The binder covered a patch of two helices and their neighbouring loops on an acylneuraminate cytidylyltransferase family protein from Streptococcus, a surface mixing nonpolar, polar and charged side chains. All structures and outcomes here were computed, so each shift in binding is a prediction rather than a measurement.

Target sequence: MRVAIIPMRSGSKGVPHKNIRMIGGKPLACYTIDLALECQLFDEIVISTDSENYISLLTSYYRDKLLYVKRPIDLATDTSTMVETILHVFSERRYSLDTNFIAFQVTSPLRSVSFIRDFSNSWSDKYDACITVKPFDRNLSLVAPLLQNGLFHLPKLDNTKTNRQSQGMIYYPDGSMWMSTVGKFMKNQSFYTSTTFGYLSPEWSRYDVDTELDLFIVEQLMRRANESNRDRYSTNEQESNEIG

Starting nanobody: QVQLQESGGGLVQAGGSLRLSCTTSGFIEEIRSVSWFRQAPGEEREFVGAIFPRIGSTYYADSVKGRFTISRDNAKNTFYLQMNSLKTEDTAVYYCAARIIRRIGKSIDLVDAYWGQGTQVTVSS

Backbone model:
Amino acid sequence: MRVAIIPMRSGSKGVPHKNIRMIGGKPLACYTIDLALECQLFDEIVISTDSENYISLLTSYYRDKLLYVKRPIDLATDTSTMVETILHVFSERRYSLDTNFIAFQVTSPLRSVSFIRDFSNSWSDKYDACITVKPFDRNLSLVAPLLQNGLFHLPKLDNTKTNRQSQGMIYYPDGSMWMSTVGKFMKNQSFYTSTTFGYLSPEWSRYDVDTELDLFIVEQLMRRANESNRDRYSTNEQESNEIG
Amino acid sequence: QVQLQESGGGLVQAGGSLRLSCTTSGFIEEIRSVSWFRQAPGEEREFVGAIFPRIGSTYYADSVKGRFTISRDNAKNTFYLQMNSLKTEDTAVYYCAARIIRRIGKSIDLVDAYWGQGTQVTVSS
């Protein structure tokens, strides 16, 4: 049994009601929900939200295809954690210990069915969790705070720590998908252990939405993908007709 | 820092009952869960159950479900493991663990776990 868990709290600092903001002709969250349905990997797709309005909206789109778990206000604040959200879903749905789950952030809308399937297939019982990661393409030795007085001070490292050696290829969680089993997650209450597997996200899938500018950028990426698909479809149709 | 002290262990005959206590101190407002684990000699540490105060729920391993109950007393900063219908295979050192969960990035949570020193439970036939 495998379950999709899709958190959608209504409070957003950067973009009001970000999860249901219209982008490219449908709500942001629907890009994730549509793919979770399309990939046919999940016995249940669970929406965790504090908002009756979100439940009403998604019911109008999906009818009885989704399950809803209403979050208490205490679990839908700025300090609420993904861990507590997932544990709350488990307390309401009472899954078996060996149930596999994938949590999705709807703010990473640029996924494909193959990405989700390949991520799901990376699961092994030797791991406590799988997460999606992306390259960190900055040099950490160039990172410093901008002080209140406007000063910017690069830290100095001693001669035994060369930035080239410490910088190899490094990665960080991209905030798109997390996977575990109910039993392992109840035991660890974390996705991050010594046996966490990092799945490298495809380059196209590495964008997320936090700001109005992010929404605009992601919408433009969606428009270009649609134009390229139309061009490939037209080209593929010509090639298919010629291959006899 | 969170500090934990277990108490209430001892010797009990099969079919009997014991109540373990886990008294917490330190950053107690940051505690998101308290879990019980047990370890028999030569075996790996086994999850027994957990309580999630903000969620208002408890969860138990299948081996103890229906026999063990986790509860809390906020006034005393104490968590309890009530163990009923004890079996000889319940013999182990029992540990409580408090977990603090910190959001440190966009949807990234880290968990710090703090452990007690353990209390011995011995179930005789």

Residues are numbered sequentially along each chain, not by an antibody scheme. All three binding loops, CDR1 to CDR3, touched the target. Each candidate was made from the working design, the best so far, and compared with it.

## Candidate 1: I108W

The CDR3 change I108W left predicted binding about the same and was not kept. Ile108 had rested against the target's Pro173 and Tyr192. With tryptophan the binder shifted, and the new residue lay against target Thr79 and hydrogen-bonded to the backbone of Asp78, trading one set of contacts for another.

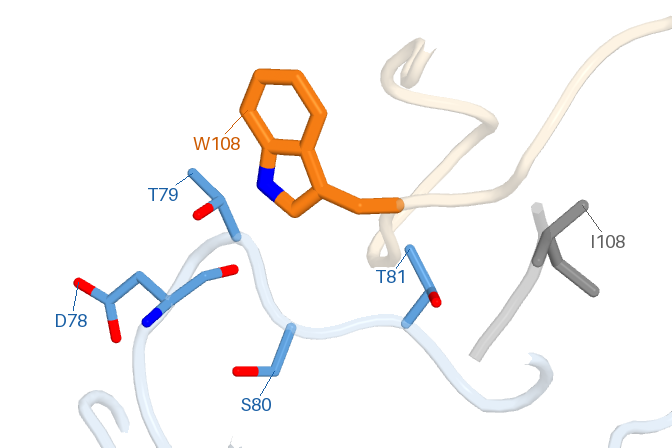
I108W near target Asp78 and Thr79, with the old binder laid onto the new pose, the old side chain gray, the new one orange and target residues blue. The close-ups each come from a single predicted structure, whose polar contacts are dashed; only those that persist from model to model count as bonds in the text.

## Candidate 2: S35G

S35G, in CDR1, was computed to be unfavorable. Ser35 had hydrogen-bonded to the target's Gln189, whereas glycine, lacking a hydroxyl, made no lasting contact. The binder's Lys106 also lost its salt bridge to target Asp210. Either loss may have mattered, and serine stayed.

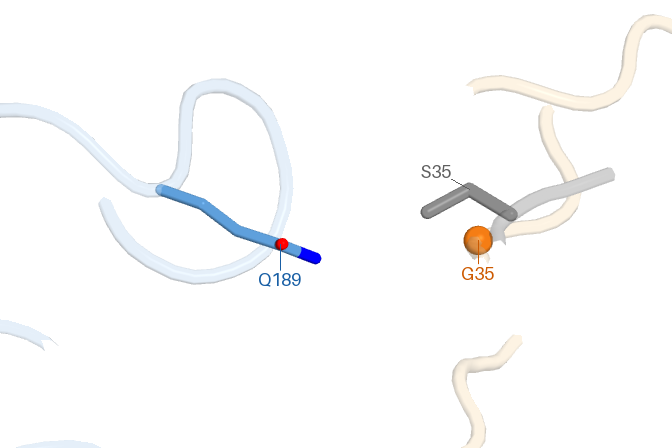
S35G beside target Gln189.

## Candidate 3: A50L

With A50L in CDR2, the nanobody was about as likely to bind as before, by the model. Alanine had only grazed target Gln189, while leucine reached Met186. However, the binder's Phe52 lost its own contact with Met186, and Arg54 its salt bridge to target Glu84. Gains and losses seemed to cancel, and alanine remained.

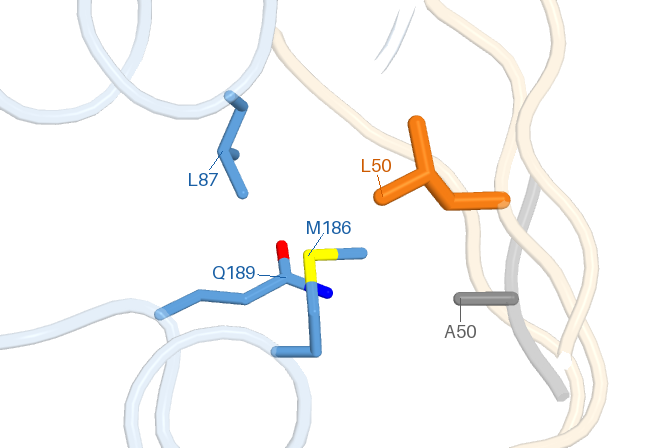
A50L among target Leu87, Met186 and Gln189.

## Candidate 4: R54F, R103I and S107W

Together, R54F in CDR2 and R103I and S107W in CDR3 were computed to be strongly unfavorable and were dropped. Position 54 exchanged a salt bridge to target Glu84 and a hydrogen bond to the Asp74 backbone for nonpolar contact with Leu75. Ile103 settled against target Thr79 and Thr81. Trp107 lost serine's hydrogen bond to target Gln105 and spread over Asp174, Gly175, Trp178 and Asp208. The added packing may not have repaid the lost polar bonds, but no single change could be blamed.

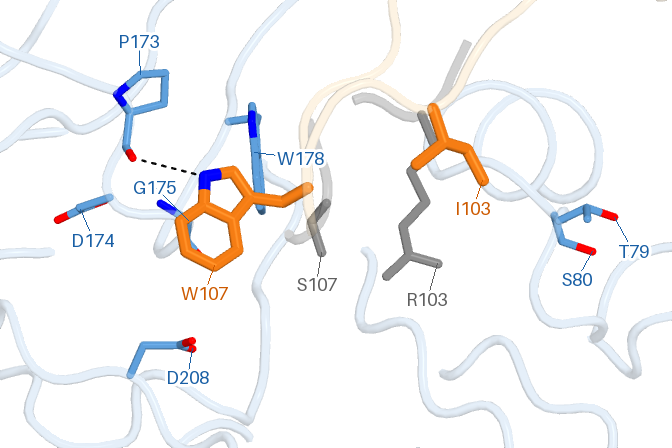
S107W and R103I with target Thr79, Asp174, Trp178 and Asp208.

## Candidate 5: R103P

R103P made the nanobody more likely to bind, by the model, and entered the working design. Arg103 had hydrogen-bonded to the backbone of target Asp78, but its positive charge sat close to the target's Arg9. Uncharged proline rested on target Thr79 and Thr81. Relief of charge repulsion plausibly outweighed the lost bond.

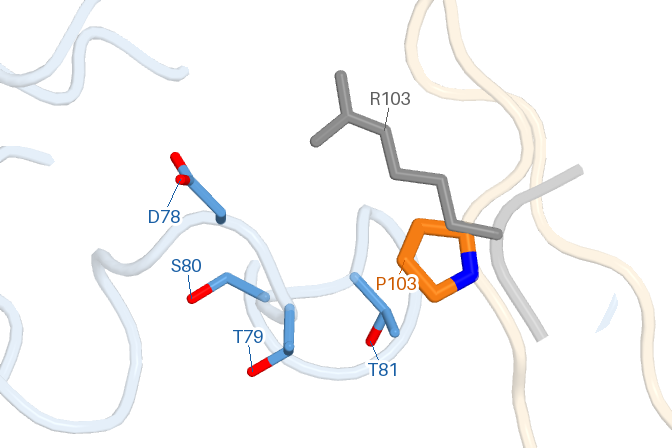
R103P along target Asp78 to Thr81.

## Candidate 6: K106M

The CDR3 change K106M was computed to be unfavorable, so lysine stayed. Lys106 had formed salt bridges with the target's Asp208 and Asp210. Methionine, similarly long but neutral, lay against target Asp174 instead, suggesting that the positive charge was what suited this acidic site.

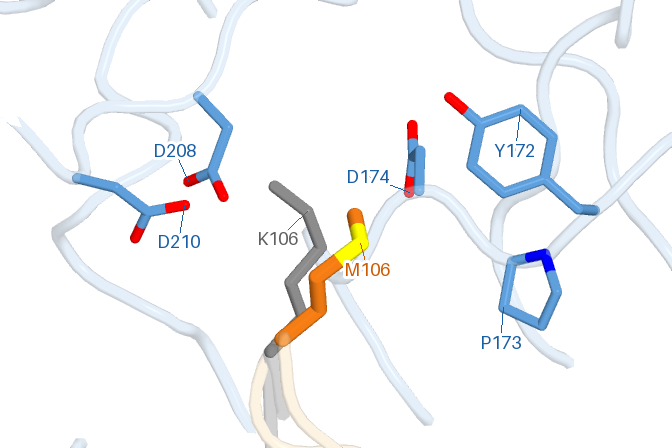
K106M near target Asp174, Asp208 and Asp210.

## Candidate 7: S33T, I55V and S107G

One change in each loop, S33T, I55V and S107G, gave a combination computed to be favorable, and all three were carried forward. Thr33 kept serine's hydrogen bond to target Gln189 and, being a methyl group larger, added packing against it. Val55 touched target Glu84, Leu87 and His88, as isoleucine had. Gly107 gave up a hydrogen bond to target Gln105 and most contact with Met82 and Trp178, while the binder's Arg99 gained a hydrogen bond to Gln189. A closer fit around Gln189 may have helped, though none of these changes was tested alone.

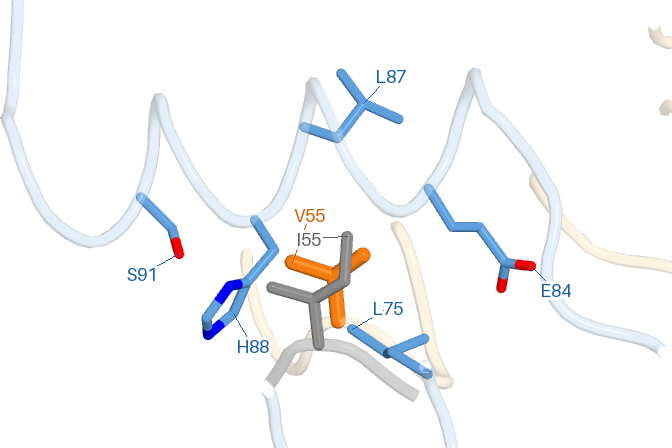
I55V beside target Glu84, Leu87 and His88.

## Candidate 8: R54L, I101W and K106P

A candidate carrying R54L, I101W and K106P was far less likely to bind, by the model, and was set aside. Leu54 touched target Asp74 but lost arginine's hydrogen bond there and its salt bridge to Glu84. In CDR3, Trp101 kept isoleucine's contacts with target Thr81 and Val83 and added Glu84 and Leu87. Pro106 lost the salt bridge to target Asp208 and hardly met the surface. Removing positive charges from acidic partners was a plausible cause, although the effects could not be separated.

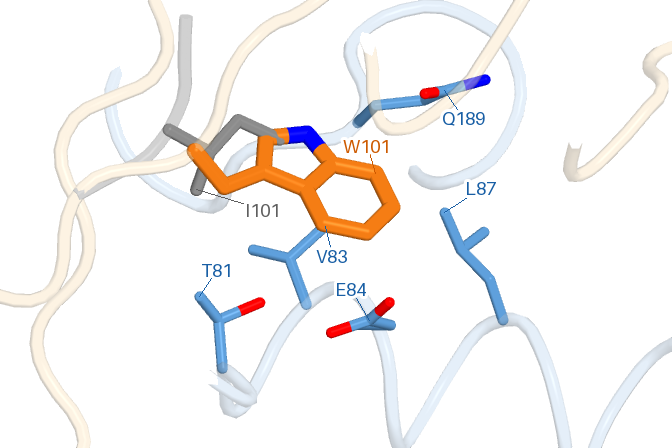
I101W with target Thr81, Val83, Glu84 and Leu87.

## Candidate 9: F52I

F52I, in CDR2, was computed to be favorable and joined the working design. Phe52 had touched the target's Leu87 and Gln189. Isoleucine kept Leu87, left Gln189 and gained Leu75, Glu84 and His88. Its smaller, branched shape probably fitted this helix better than a flat ring, even though the binder's Arg54 lost its hydrogen bond to target Asp74.

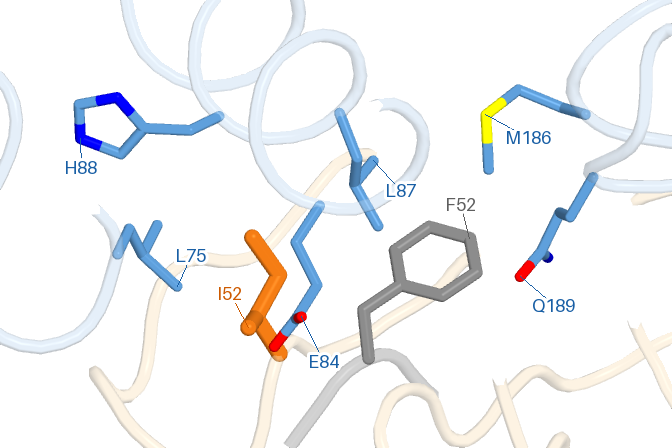
F52I among target Leu75, Glu84, Leu87 and His88.

## Candidate 10: R32K

Predicted binding was essentially unchanged by R32K in CDR1, and arginine remained. Both residues hydrogen-bonded to the backbone of target Thr79 and formed a salt bridge with Glu84, so either long, positive side chain appeared to serve.

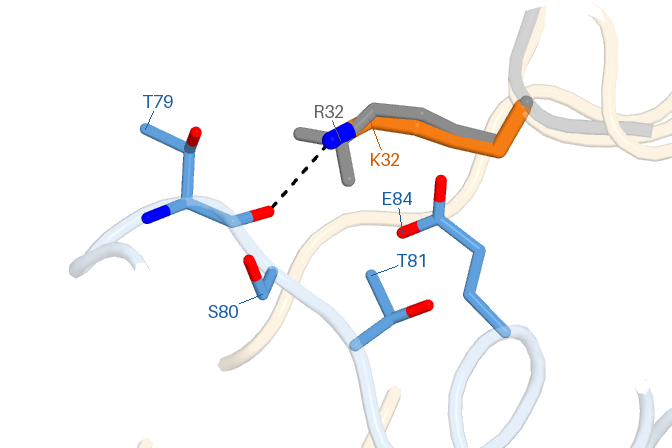
R32K near target Thr79 and Glu84.

## Candidate 11: R32K, R99Y and D112S

Combining R32K with the CDR3 changes R99Y and D112S was computed to be neutral, and none was kept. Lys32 still touched target Thr79 and Glu84, this time without the salt bridge. Tyr99 stayed against target Gln189 but lost arginine's hydrogen bonds to the backbones of Lys187 and Asn188. Neither residue at position 112 made a lasting contact. The binder's Thr33 and Ala50 gained contact with target Leu87, but the contacts did not clearly explain why the polar losses were tolerated.

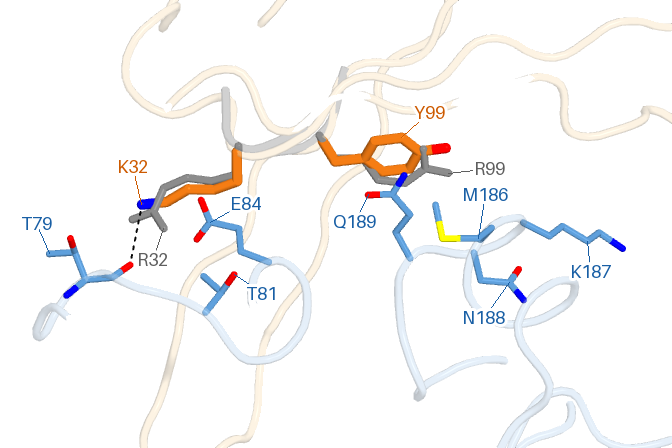
R32K and R99Y with target Thr79, Glu84, Lys187, Asn188 and Gln189.

## Candidate 12: I108F

By the model, I108F made the nanobody neither more nor less likely to bind, so isoleucine stayed. Phenylalanine retained the contact with target Pro173 and exchanged Tyr192 for Gly175 and Trp178. As with tryptophan earlier, an aromatic ring found different partners without a predicted gain.

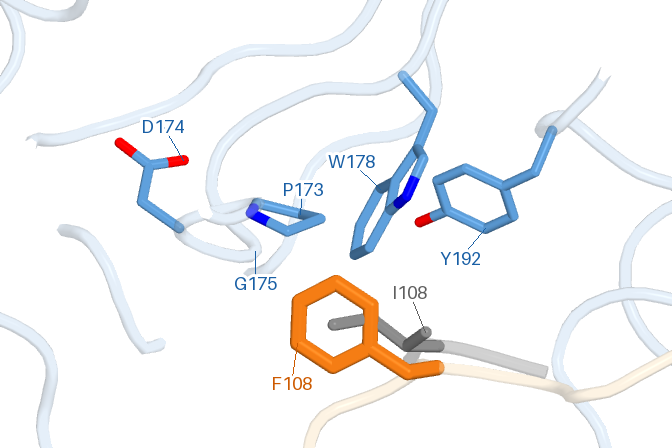
I108F among target Pro173, Gly175, Trp178 and Tyr192.

## Candidate 13: T33W

T33W left the nanobody less likely to bind, by the model, and was not adopted. Tryptophan lay across target Leu87, Met186 and Gln189 but lost threonine's hydrogen bond to Gln189. The binder's Ile52 also came away from target Leu75 and Glu84, suggesting that the large ring disturbed the packing nearby.

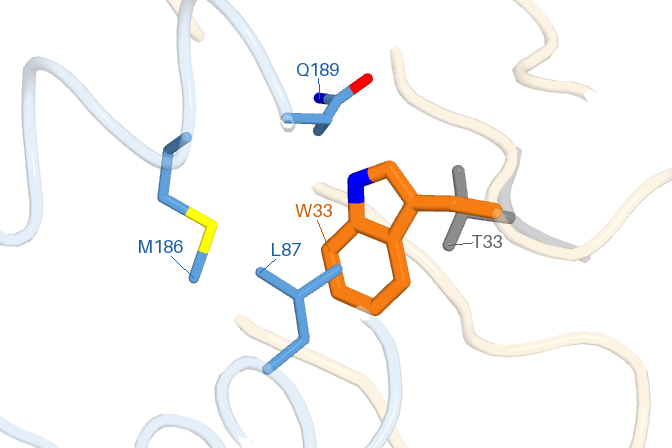
T33W beside target Leu87, Met186 and Gln189.

## Candidate 14: P103G

P103G was computed to make little difference, and proline remained. Pro103 had rested on target Thr79 and Thr81, whereas glycine only brushed Thr81. Since flexible glycine did about as well as rigid proline, the earlier gain here probably came from removing arginine more than from packing or stiffening the loop.

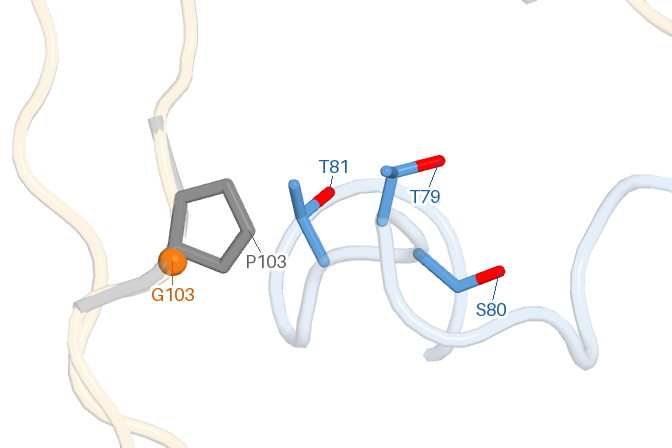
P103G along target Thr79 to Thr81.

## What the predictions favor

The best design overall was candidate 9, carrying S33T, F52I, I55V, R103P and S107G. By the model, it was far more likely to bind than the starting nanobody, and its interface was predicted with confidence.

Final nanobody: QVQLQESGGGLVQAGGSLRLSCTTSGFIEEIRTVSWFRQAPGEEREFVGAIIPRVGSTYYADSVKGRFTISRDNAKNTFYLQMNSLKTEDTAVYYCAARIIRPIGKGIDLVDAYWGQGTQVTVSS

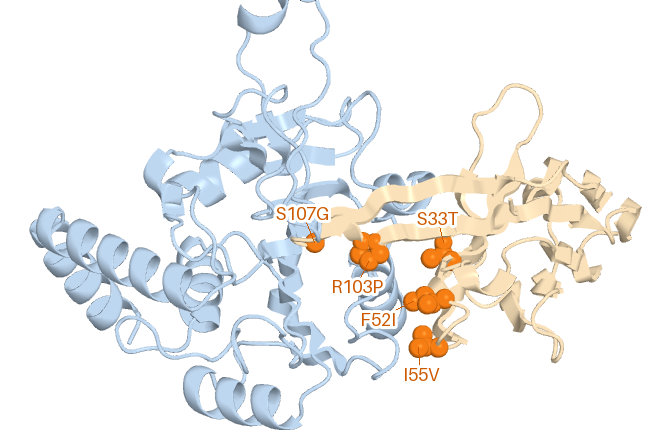
The final complex, with the target pale blue, the binder pale orange and the side chains that differ from the start as orange spheres.

The predictions favor positive binder residues facing the target's acidic ones, most clearly Lys106 at Asp208 and Asp210, with arginine or lysine serving at position 32 opposite Glu84. They also favor small hydroxyl-bearing residues at binder positions 33 and 35, hydrogen-bonded to target Gln189.

For packing, they favor moderately sized nonpolar side chains, especially the binder's Ile52 against the target helix bearing Leu87 and His88. Val55, Ile101 and Ile108 of the binder extended this packing, its Phe47 and Tyr59 covered target Leu97 and Met186, and its Asp109 hydrogen-bonded to the backbones of target Met82 and Val83, although those last three binder positions were never varied.

The predictions argue against arginine at binder position 103 near target Arg9, a bulky ring at 33, and losing the hydroxyl at 35 or the charge at 106. Nonpolar replacements for the binder's Arg54 also warrant caution, though they were tested only in combination. No candidate that introduced a larger aromatic side chain improved predicted binding.